The binder covers a patch of Oscillospiraceae D-ribose pyranase made mostly of loops. One loop offers alanine, glycine and proline, another presents phenylalanine, histidine, alanine and tyrosine, and charged side chains lie alongside these largely nonpolar footholds.

The target's sequence is: MLETGLINRPMSDLLVSLGHTDCIAIADAGLPLPVGVPVVDVSLKVNMPTMTDVLEEVLQYFLCERYLLAAELERANPSIYRQTTDLLQKSLGAPEREIINHEDLKRKLSSCKGIIRTGDFHAYSNVLLYAGSSSRFTRECT

The starting design is a 67-residue minibinder that meets this patch with two helices and the loop between them: SLAAVEEELRVLKANFQIWLDDFREKGAEWSPGSRAFPRRRFRAGRREIRRLRRLRRRYRRGLGPPQ

Co-folded model of the target and the binder:
Amino acid sequence: MLETGLINRPMSDLLVSLGHTDCIAIADAGLPLPVGVPVVDVSLKVNMPTMTDVLEEVLQYFLCERYLLAAELERANPSIYRQTTDLLQKSLGAPEREIINHEDLKRKLSSCKGIIRTGDFHAYSNVLLYAGSSSRFTRECT
Amino acid sequence: SLAAVEEELRVLKANFQIWLDDFREKGAEWSPGSRAFPRRRFRAGRREIRRLRRLRRRYRRGLGPPQ
Repeated sequence: MLETGLINRPMSDLLVSLGHTDCIAIADAGLPLPVGVPVVDVSLKVNMPTMTDVLEEVLQYFLCERYLLAAELERANPSIYRQTTDLLQKSLGAPEREIINHEDLKRKLSSCKGIIRTGDFHAYSNVLLYAGSSSRFTRECT
Repeated sequence: SLAAVEEELRVLKANFQIWLDDFREKGAEWSPGSRAFPRRRFRAGRREIRRLRRLRRRYRRGLGPPQ
């Protein structure tokens, strides 16, 4: 029914399948991924695409109401942390930020509707995104 | 520039070491083909580190990047 403007068909199909409170993850190159969750692997080479490259594109078509990052990300890769929070802060969903430890983040992956695997070689560069209640197009009021 | 290459190499090596340490200590959690593809990823990381080391060497000699 709905489509995104993304050229990557599996990623577009994942995004249009999401309902309110559904979760997806954008994962770095090394994250162990759970069995039984669909994976859209977009990795090409070391650091291409990065997690933030993919996040920037996803936020064009995804209203995010809440997101999770590992506490370890800011300590290990503060630049990636700031890029990620800046992108999400500027998004139309104005999502709530939640920080958890990396082991707890890994345990939440099995509840995701899909996981987008990137080529990002910055450790802990993983984000879980929870879909808002609106259509994939943002509302114009407030 | 040499400074940019040195920083990129430092960052990549530090992050690669985090993953190597995790694999060595938690190897049983990683299985080929089910959750992660560590051998292919480790090979790619090693190759990129070697590339950056060669590039750093060229800049230290006053050369530019190879074509």

All the structures and outcomes here are computed, with each mutant judged by its predicted interface, and none is measured. Each mutant is built on the best design so far, which we call the template.

The first mutant combines V11S, N15Q and E48L. On the binder's first helix, V11 grazes target N77 and H122, while N15 rests on H122 and hydrogen-bonds to N77 and the A123 backbone. On the second, E48 touches target V46. This binder is predicted to underperform the template by far. No reliable pose emerges, so the blame cannot be divided.

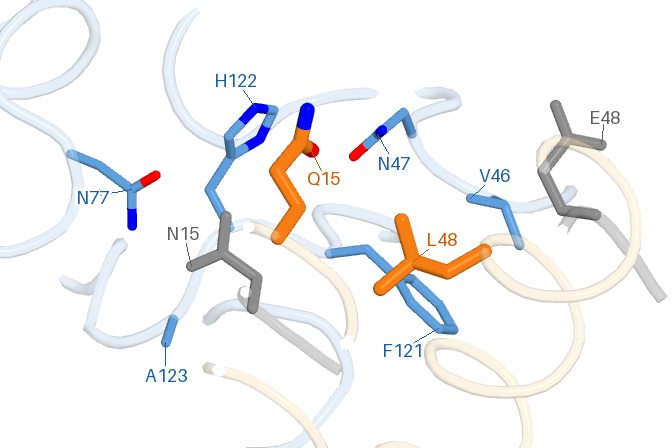
N15Q and E48L laid onto the template's pose near target V46, N77 and H122, with old side chains gray, new ones orange and target residues blue. Here and below, any dashes link polar atoms that lie close in one sampled model; the description keeps to bonds found in a majority of the models.

I18M replaces a first-helix isoleucine lying against target A123 and Y124. Introduced into the binder, it gives a predicted affinity that is severely compromised. The model cannot place the mutant with confidence. Methionine is also hydrophobic, but may be too flexible to fit as isoleucine does.

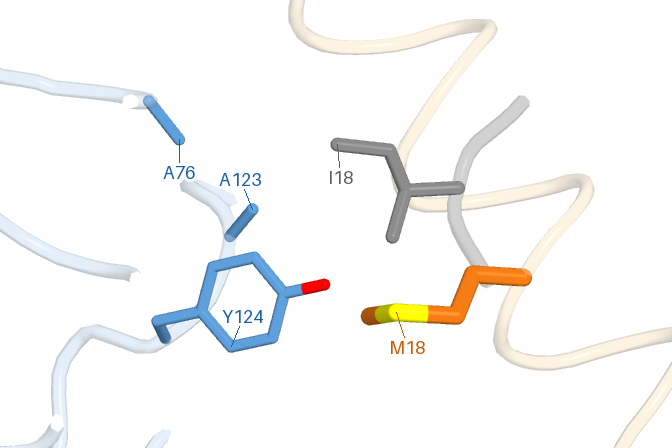
I18M beside target A76, A123 and Y124.

L12I swaps the first-helix leucine that leans on target F121 for its isomer. The model suggests this makes a far looser binder than the template. There is no trustworthy pose to inspect, though branching closer to the backbone could suit both the helix and the phenyl ring less well.

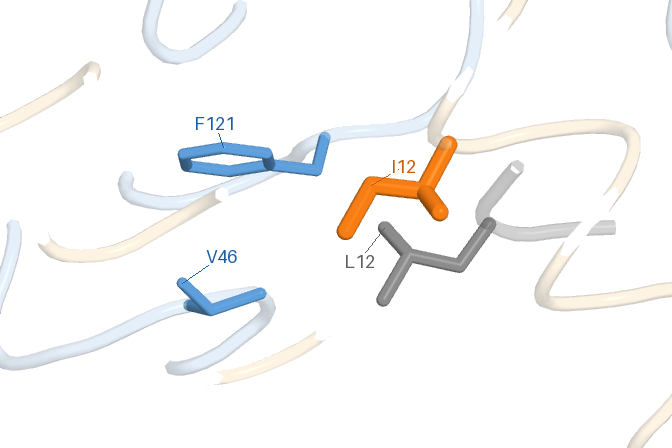
L12I beside target V46 and F121.

Next come L12Y, A36E and E48Y. Binder L12 and E48 touch target F121 and V46 respectively, and A36, on the second helix, has no steady partner. Under these mutations, predicted affinity goes down sharply. The complex is left uncertain, and crowding by the two tyrosines is only a guess.

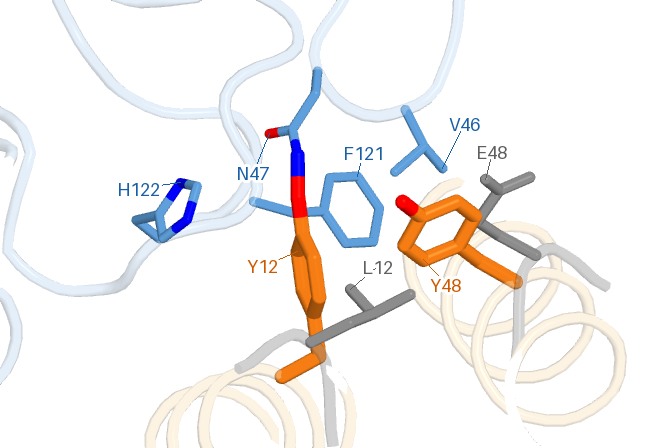
L12Y and E48Y near target V46, N47, F121 and H122.

N15S, W19L and R41E alter three well-connected residues. Near N15, the binder's W19 spreads over target D28, A29, G30, F121 and A123. On the second helix, R41 hydrogen-bonds to the target's A29 backbone and S43 and forms a salt bridge with its D41, but sits close to its positive R117. Per the model, the trio probably lowers affinity a great deal. Serine keeps the A123 bond but loses N77, glutamate pairs with R117, and leucine reaches only F121. The lost aromatic coverage may outweigh the new charge pair.

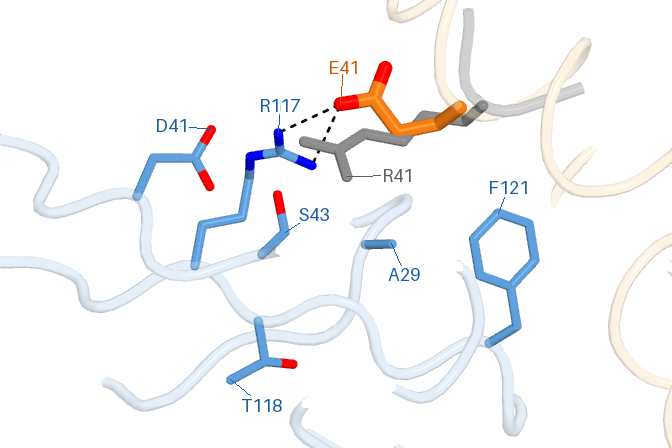
R41E among target A29, D41, S43 and R117.

N15T alone changes the asparagine that links target N77, H122 and A123. The resulting binder roughly matches the template in predicted affinity, and the mutation is not kept. In a shifted pose, threonine gives up N77 but hydrogen-bonds to the backbones of target F121 and A123, apparently an even trade.

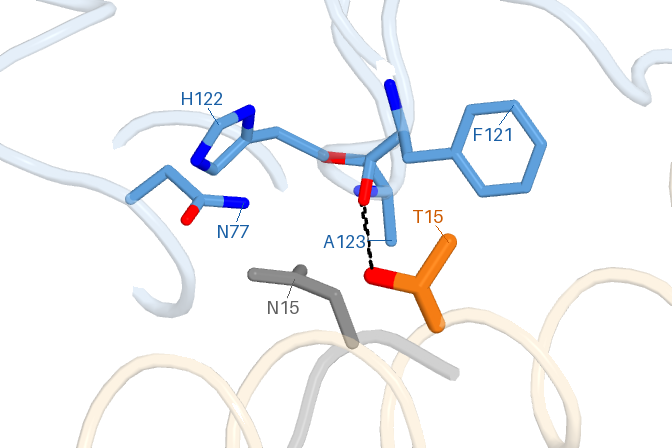
N15T beside target N77, F121, H122 and A123.

W19N puts a small amide in place of the tryptophan spanning the target loops around G30 and F121. It gives the binder a computed affinity that is badly compromised. Asparagine bonds to the target's F121 backbone and touches A123, but leaves D28, A29 and G30 behind. A hydrogen bond seems a poor substitute for a ring that reaches both loops.

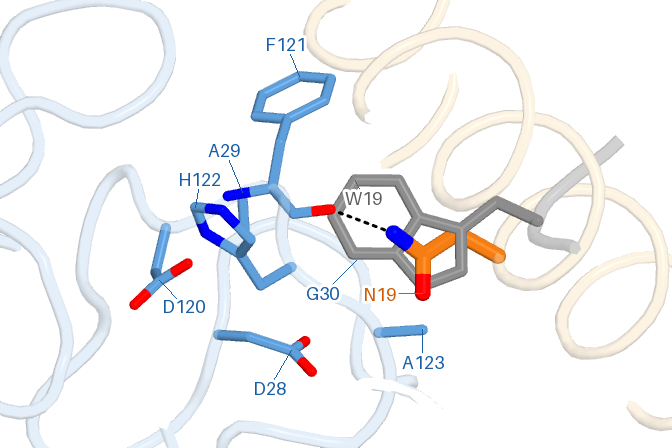
W19N among target D28, A29, G30, F121 and A123.

R35N changes a second-helix arginine with no lasting target contact. It likely makes the modelled binder much looser than the template. No dependable pose results, and the contacts do not explain the loss.

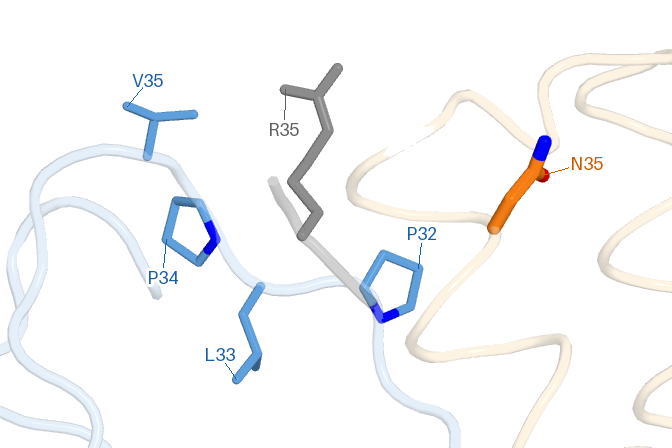
R35N laid onto the template's pose near target P32, L33, P34 and V35.

V11T, I18Y and G45I arrive together. Binder V11 brushes target N77 and H122, I18 lies on A123 and Y124, and G45, on the second helix, just reaches V46 and F121. With these mutations, expected affinity falls steeply. Tyrosine adds target A76, and isoleucine settles on F121, which binder L12 no longer touches. The new side chain at 45 may displace that leucine, though this mutant cannot isolate the cause.

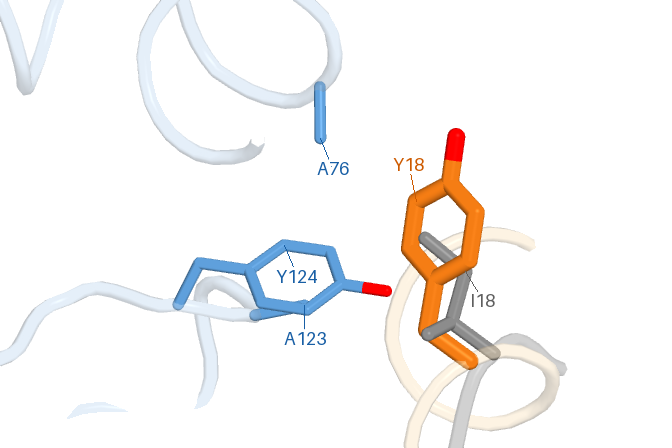
I18Y beside target A76, A123 and Y124.

R35P, R41H and E48A all fall on the second helix, where R35 has no steady partner, R41 engages target A29, D41 and S43, and E48 meets target V46. According to the model, they probably lower affinity. Histidine keeps the S43 bond without the salt bridge, alanine hardly reaches V46, and the pose shifts, with binder N15 losing target N77. Proline may also distort the helix.

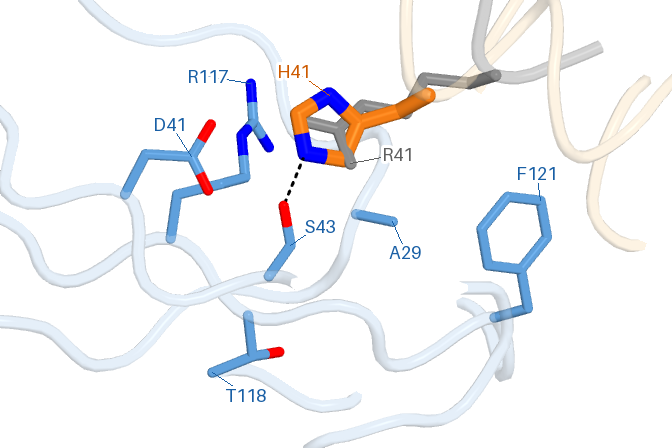
R41H among target A29, D41, S43 and R117.

N15L, W19N and R41L replace the binder's hydrogen-bonding partners for target N77 and S43, along with the ring over G30 and F121. This mutant is predicted to fall far short of the template. It has no convincing pose, which is unsurprising given the cost of W19N alone, and so it says little about the leucines.

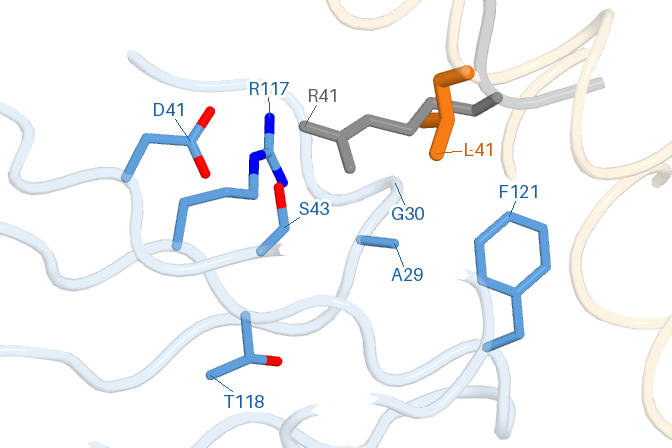
R41L among target A29, G30, D41, R117 and F121.

In the template, K26 and E29, late in the first helix, form salt bridges with target E103 and K106 respectively. K26R and E29I change both, alongside R35K at the unpartnered arginine. Together they give a predicted affinity that is greatly reduced. The binder's placement is unclear, but isoleucine cannot keep a salt bridge, which may contribute.

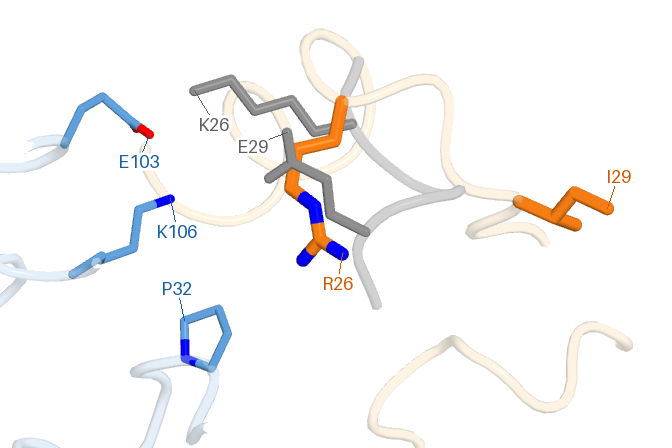
K26R and E29I laid onto the template's pose near target P32, E103 and K106.

E29M changes only the glutamate paired with target K106. By the model's estimate, it makes a far looser binder. Again no firm pose emerges. Both uncharged replacements fit the idea that this template depends on that charge pair.

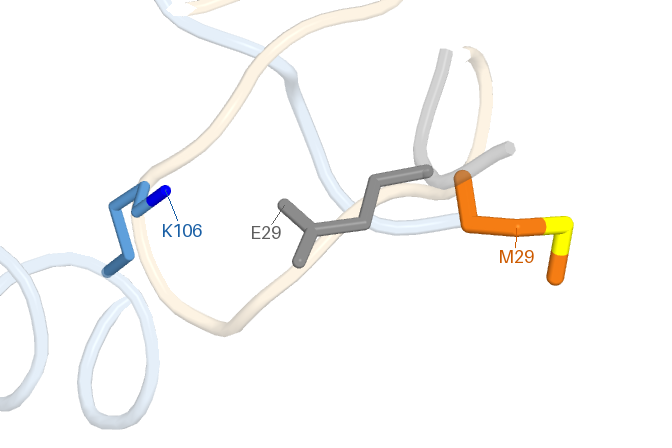
E29M laid onto the template's pose beside target K106.

N15Q, K26M and R41L change residues whose target partners include N77, E103 and D41, respectively. Under this combination, computed affinity goes down. The pose shifts, with glutamine bonding to target D28 and the F121 and H122 backbones, methionine resting on P32, and leucine on A29 and F121. These contacts may not repay the loss of two salt bridges, but the separate effects are unknown.

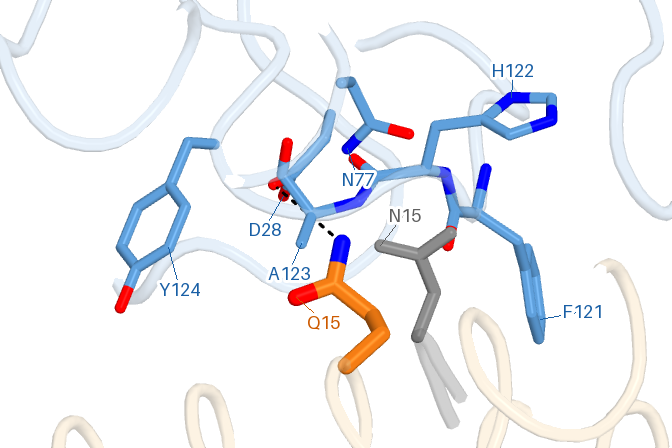
N15Q among target D28, N77, F121, H122 and A123.

I18Y returns with S34Y and R35I. Binder I18 lies on target A123 and Y124, S34 on the second helix skims target L33, and R35 holds nothing steadily. Per the model, the set probably weakens binding. Binder Y18 keeps both partners and Y34 finds target P32, while W19 loses target D28. Added bulk may unsettle the fit, or the missing arginine may matter.

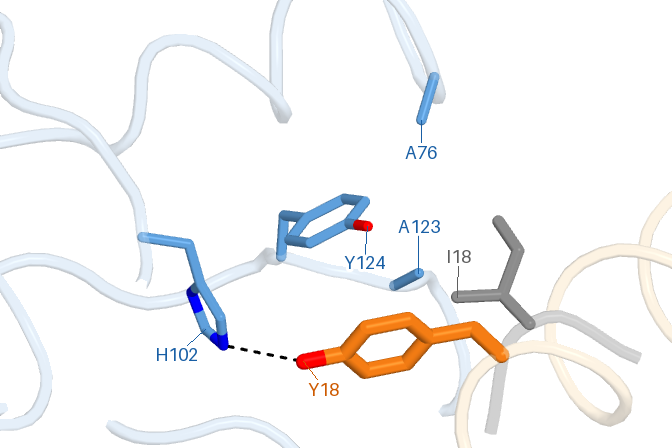
I18Y near target A76, H102, A123 and Y124.

I18E puts a charge where isoleucine meets target A123 and Y124. The binder carrying it is expected to underperform the template. Yet glutamate keeps both contacts, hydrogen-bonds to Y124 and forms a salt bridge with target R75. Stripping water from a carboxylate may cost more than these bonds return.

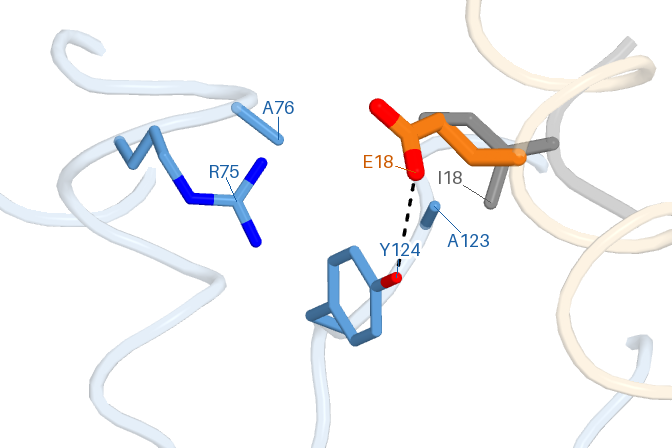
I18E beside target R75, A76, A123 and Y124.

R41M replaces the arginine that bonds to target A29, D41 and S43 while sitting near R117. Introduced alone, it gives a predicted affinity that is greatly improved, and this mutant becomes the template. Methionine nestles against target G30 and F121, and binder F37 gains contact with G30. The likely benefit is nonpolar packing without repulsion from R117. Earlier replacements also removed the positive charge, but their companion mutations may have masked any gain.

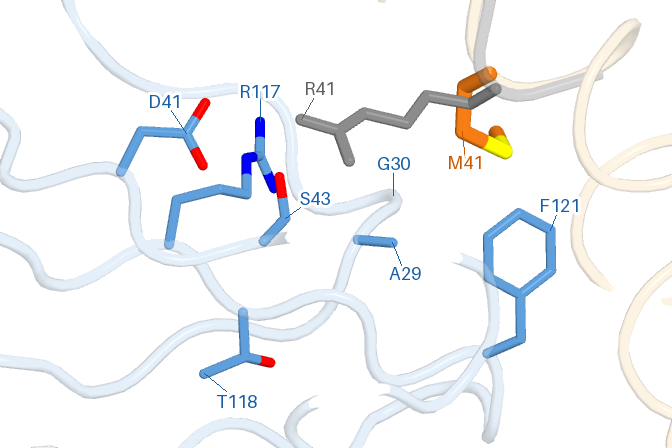
R41M among target A29, G30, D41, R117 and F121.

With M41 in place, G45Y adds a ring where glycine only grazes target V46 and F121. Under this mutation, modelled affinity drops sharply. Tyrosine presses on F121 and bonds to its backbone, but binder L12 and W19 both lose their packing there, and W19 also leaves target A29, despite gaining a bond to the F121 backbone. As with G45I, the newcomer seems to take space its neighbors use better.

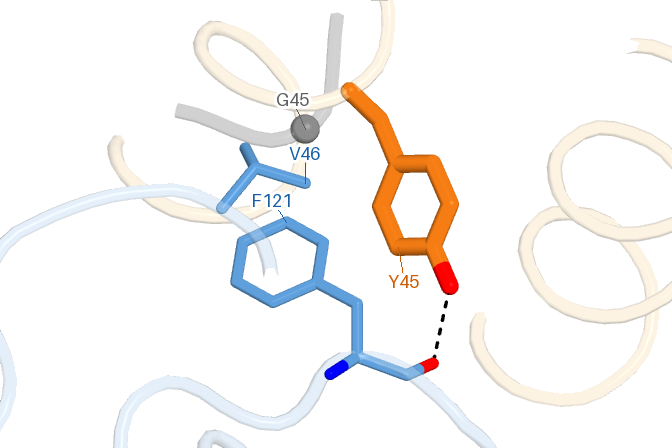
G45Y beside target V46 and F121.

W19F, F37H and P38V are also made on the M41 template. Binder W19 spans the two target loops, while on the second helix F37 touches target G30 and R117 and P38 has no steady partner. This binder is predicted to outbind the template, and all three mutations are kept. Phenylalanine still spans both loops, trading target A29 for H122. Histidine hydrogen-bonds to target R117 and the A29 backbone, and valine covers G30. Binder S34 now engages target P32 and L33, and binder D22 takes over from E29 in pairing with target K106. Removing proline may help the helix settle, but no single mutation can claim the gain.

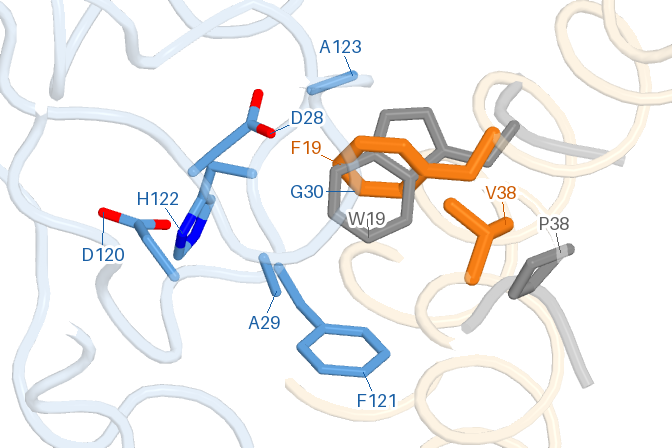
W19F and P38V among target D28, G30, F121, H122 and A123.

The best design overall carries W19F, F37H, P38V and R41M, has a confidently modelled interface, and is predicted to bind far better than the start: SLAAVEEELRVLKANFQIFLDDFREKGAEWSPGSRAHVRRMFRAGRREIRRLRRLRRRYRRGLGPPQ

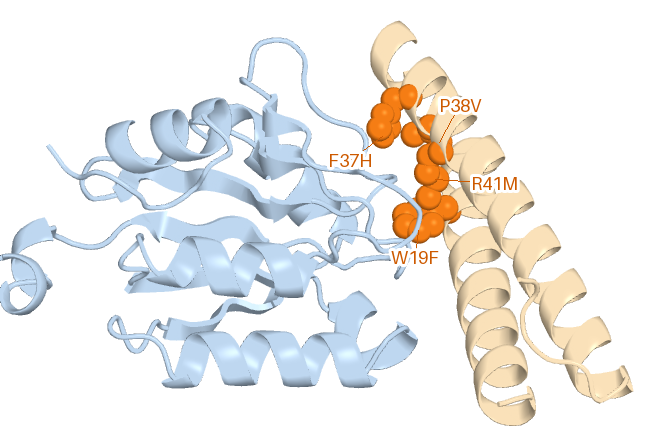
The whole final complex, with the target pale blue, the binder pale orange, and the W19F, F37H, P38V and R41M side chains as orange spheres.

For this target, the predictions favor a hydrophobic cluster around its F121, supplied by binder L12, F16, F19 and M41. Position 19 does best with an aromatic ring that reaches both loops, and methionine at 41, in place of a positive charge near target R117, is the clearest single gain. Position 15 suits a small polar residue, asparagine or threonine, that bonds to the target's backbone, while 18 prefers isoleucine against target A123 and Y124. Binder H37 and V38 are favored as a set with F19. Around this core, the best design keeps W30 and S34 on target P32, E48 on target V46, and an acidic partner for target K106.

The predictions argue against bulk at binder position 45, a small side chain at 19, and methionine or glutamate at 18. Even a swap as mild as L12I can be costly, and every mutant that replaces R35 fares worse, although that arginine has no steady contact in the starting design. New hydrogen bonds and salt bridges are no guarantee of better predicted binding, least of all when they come at the expense of packing around the target's F121.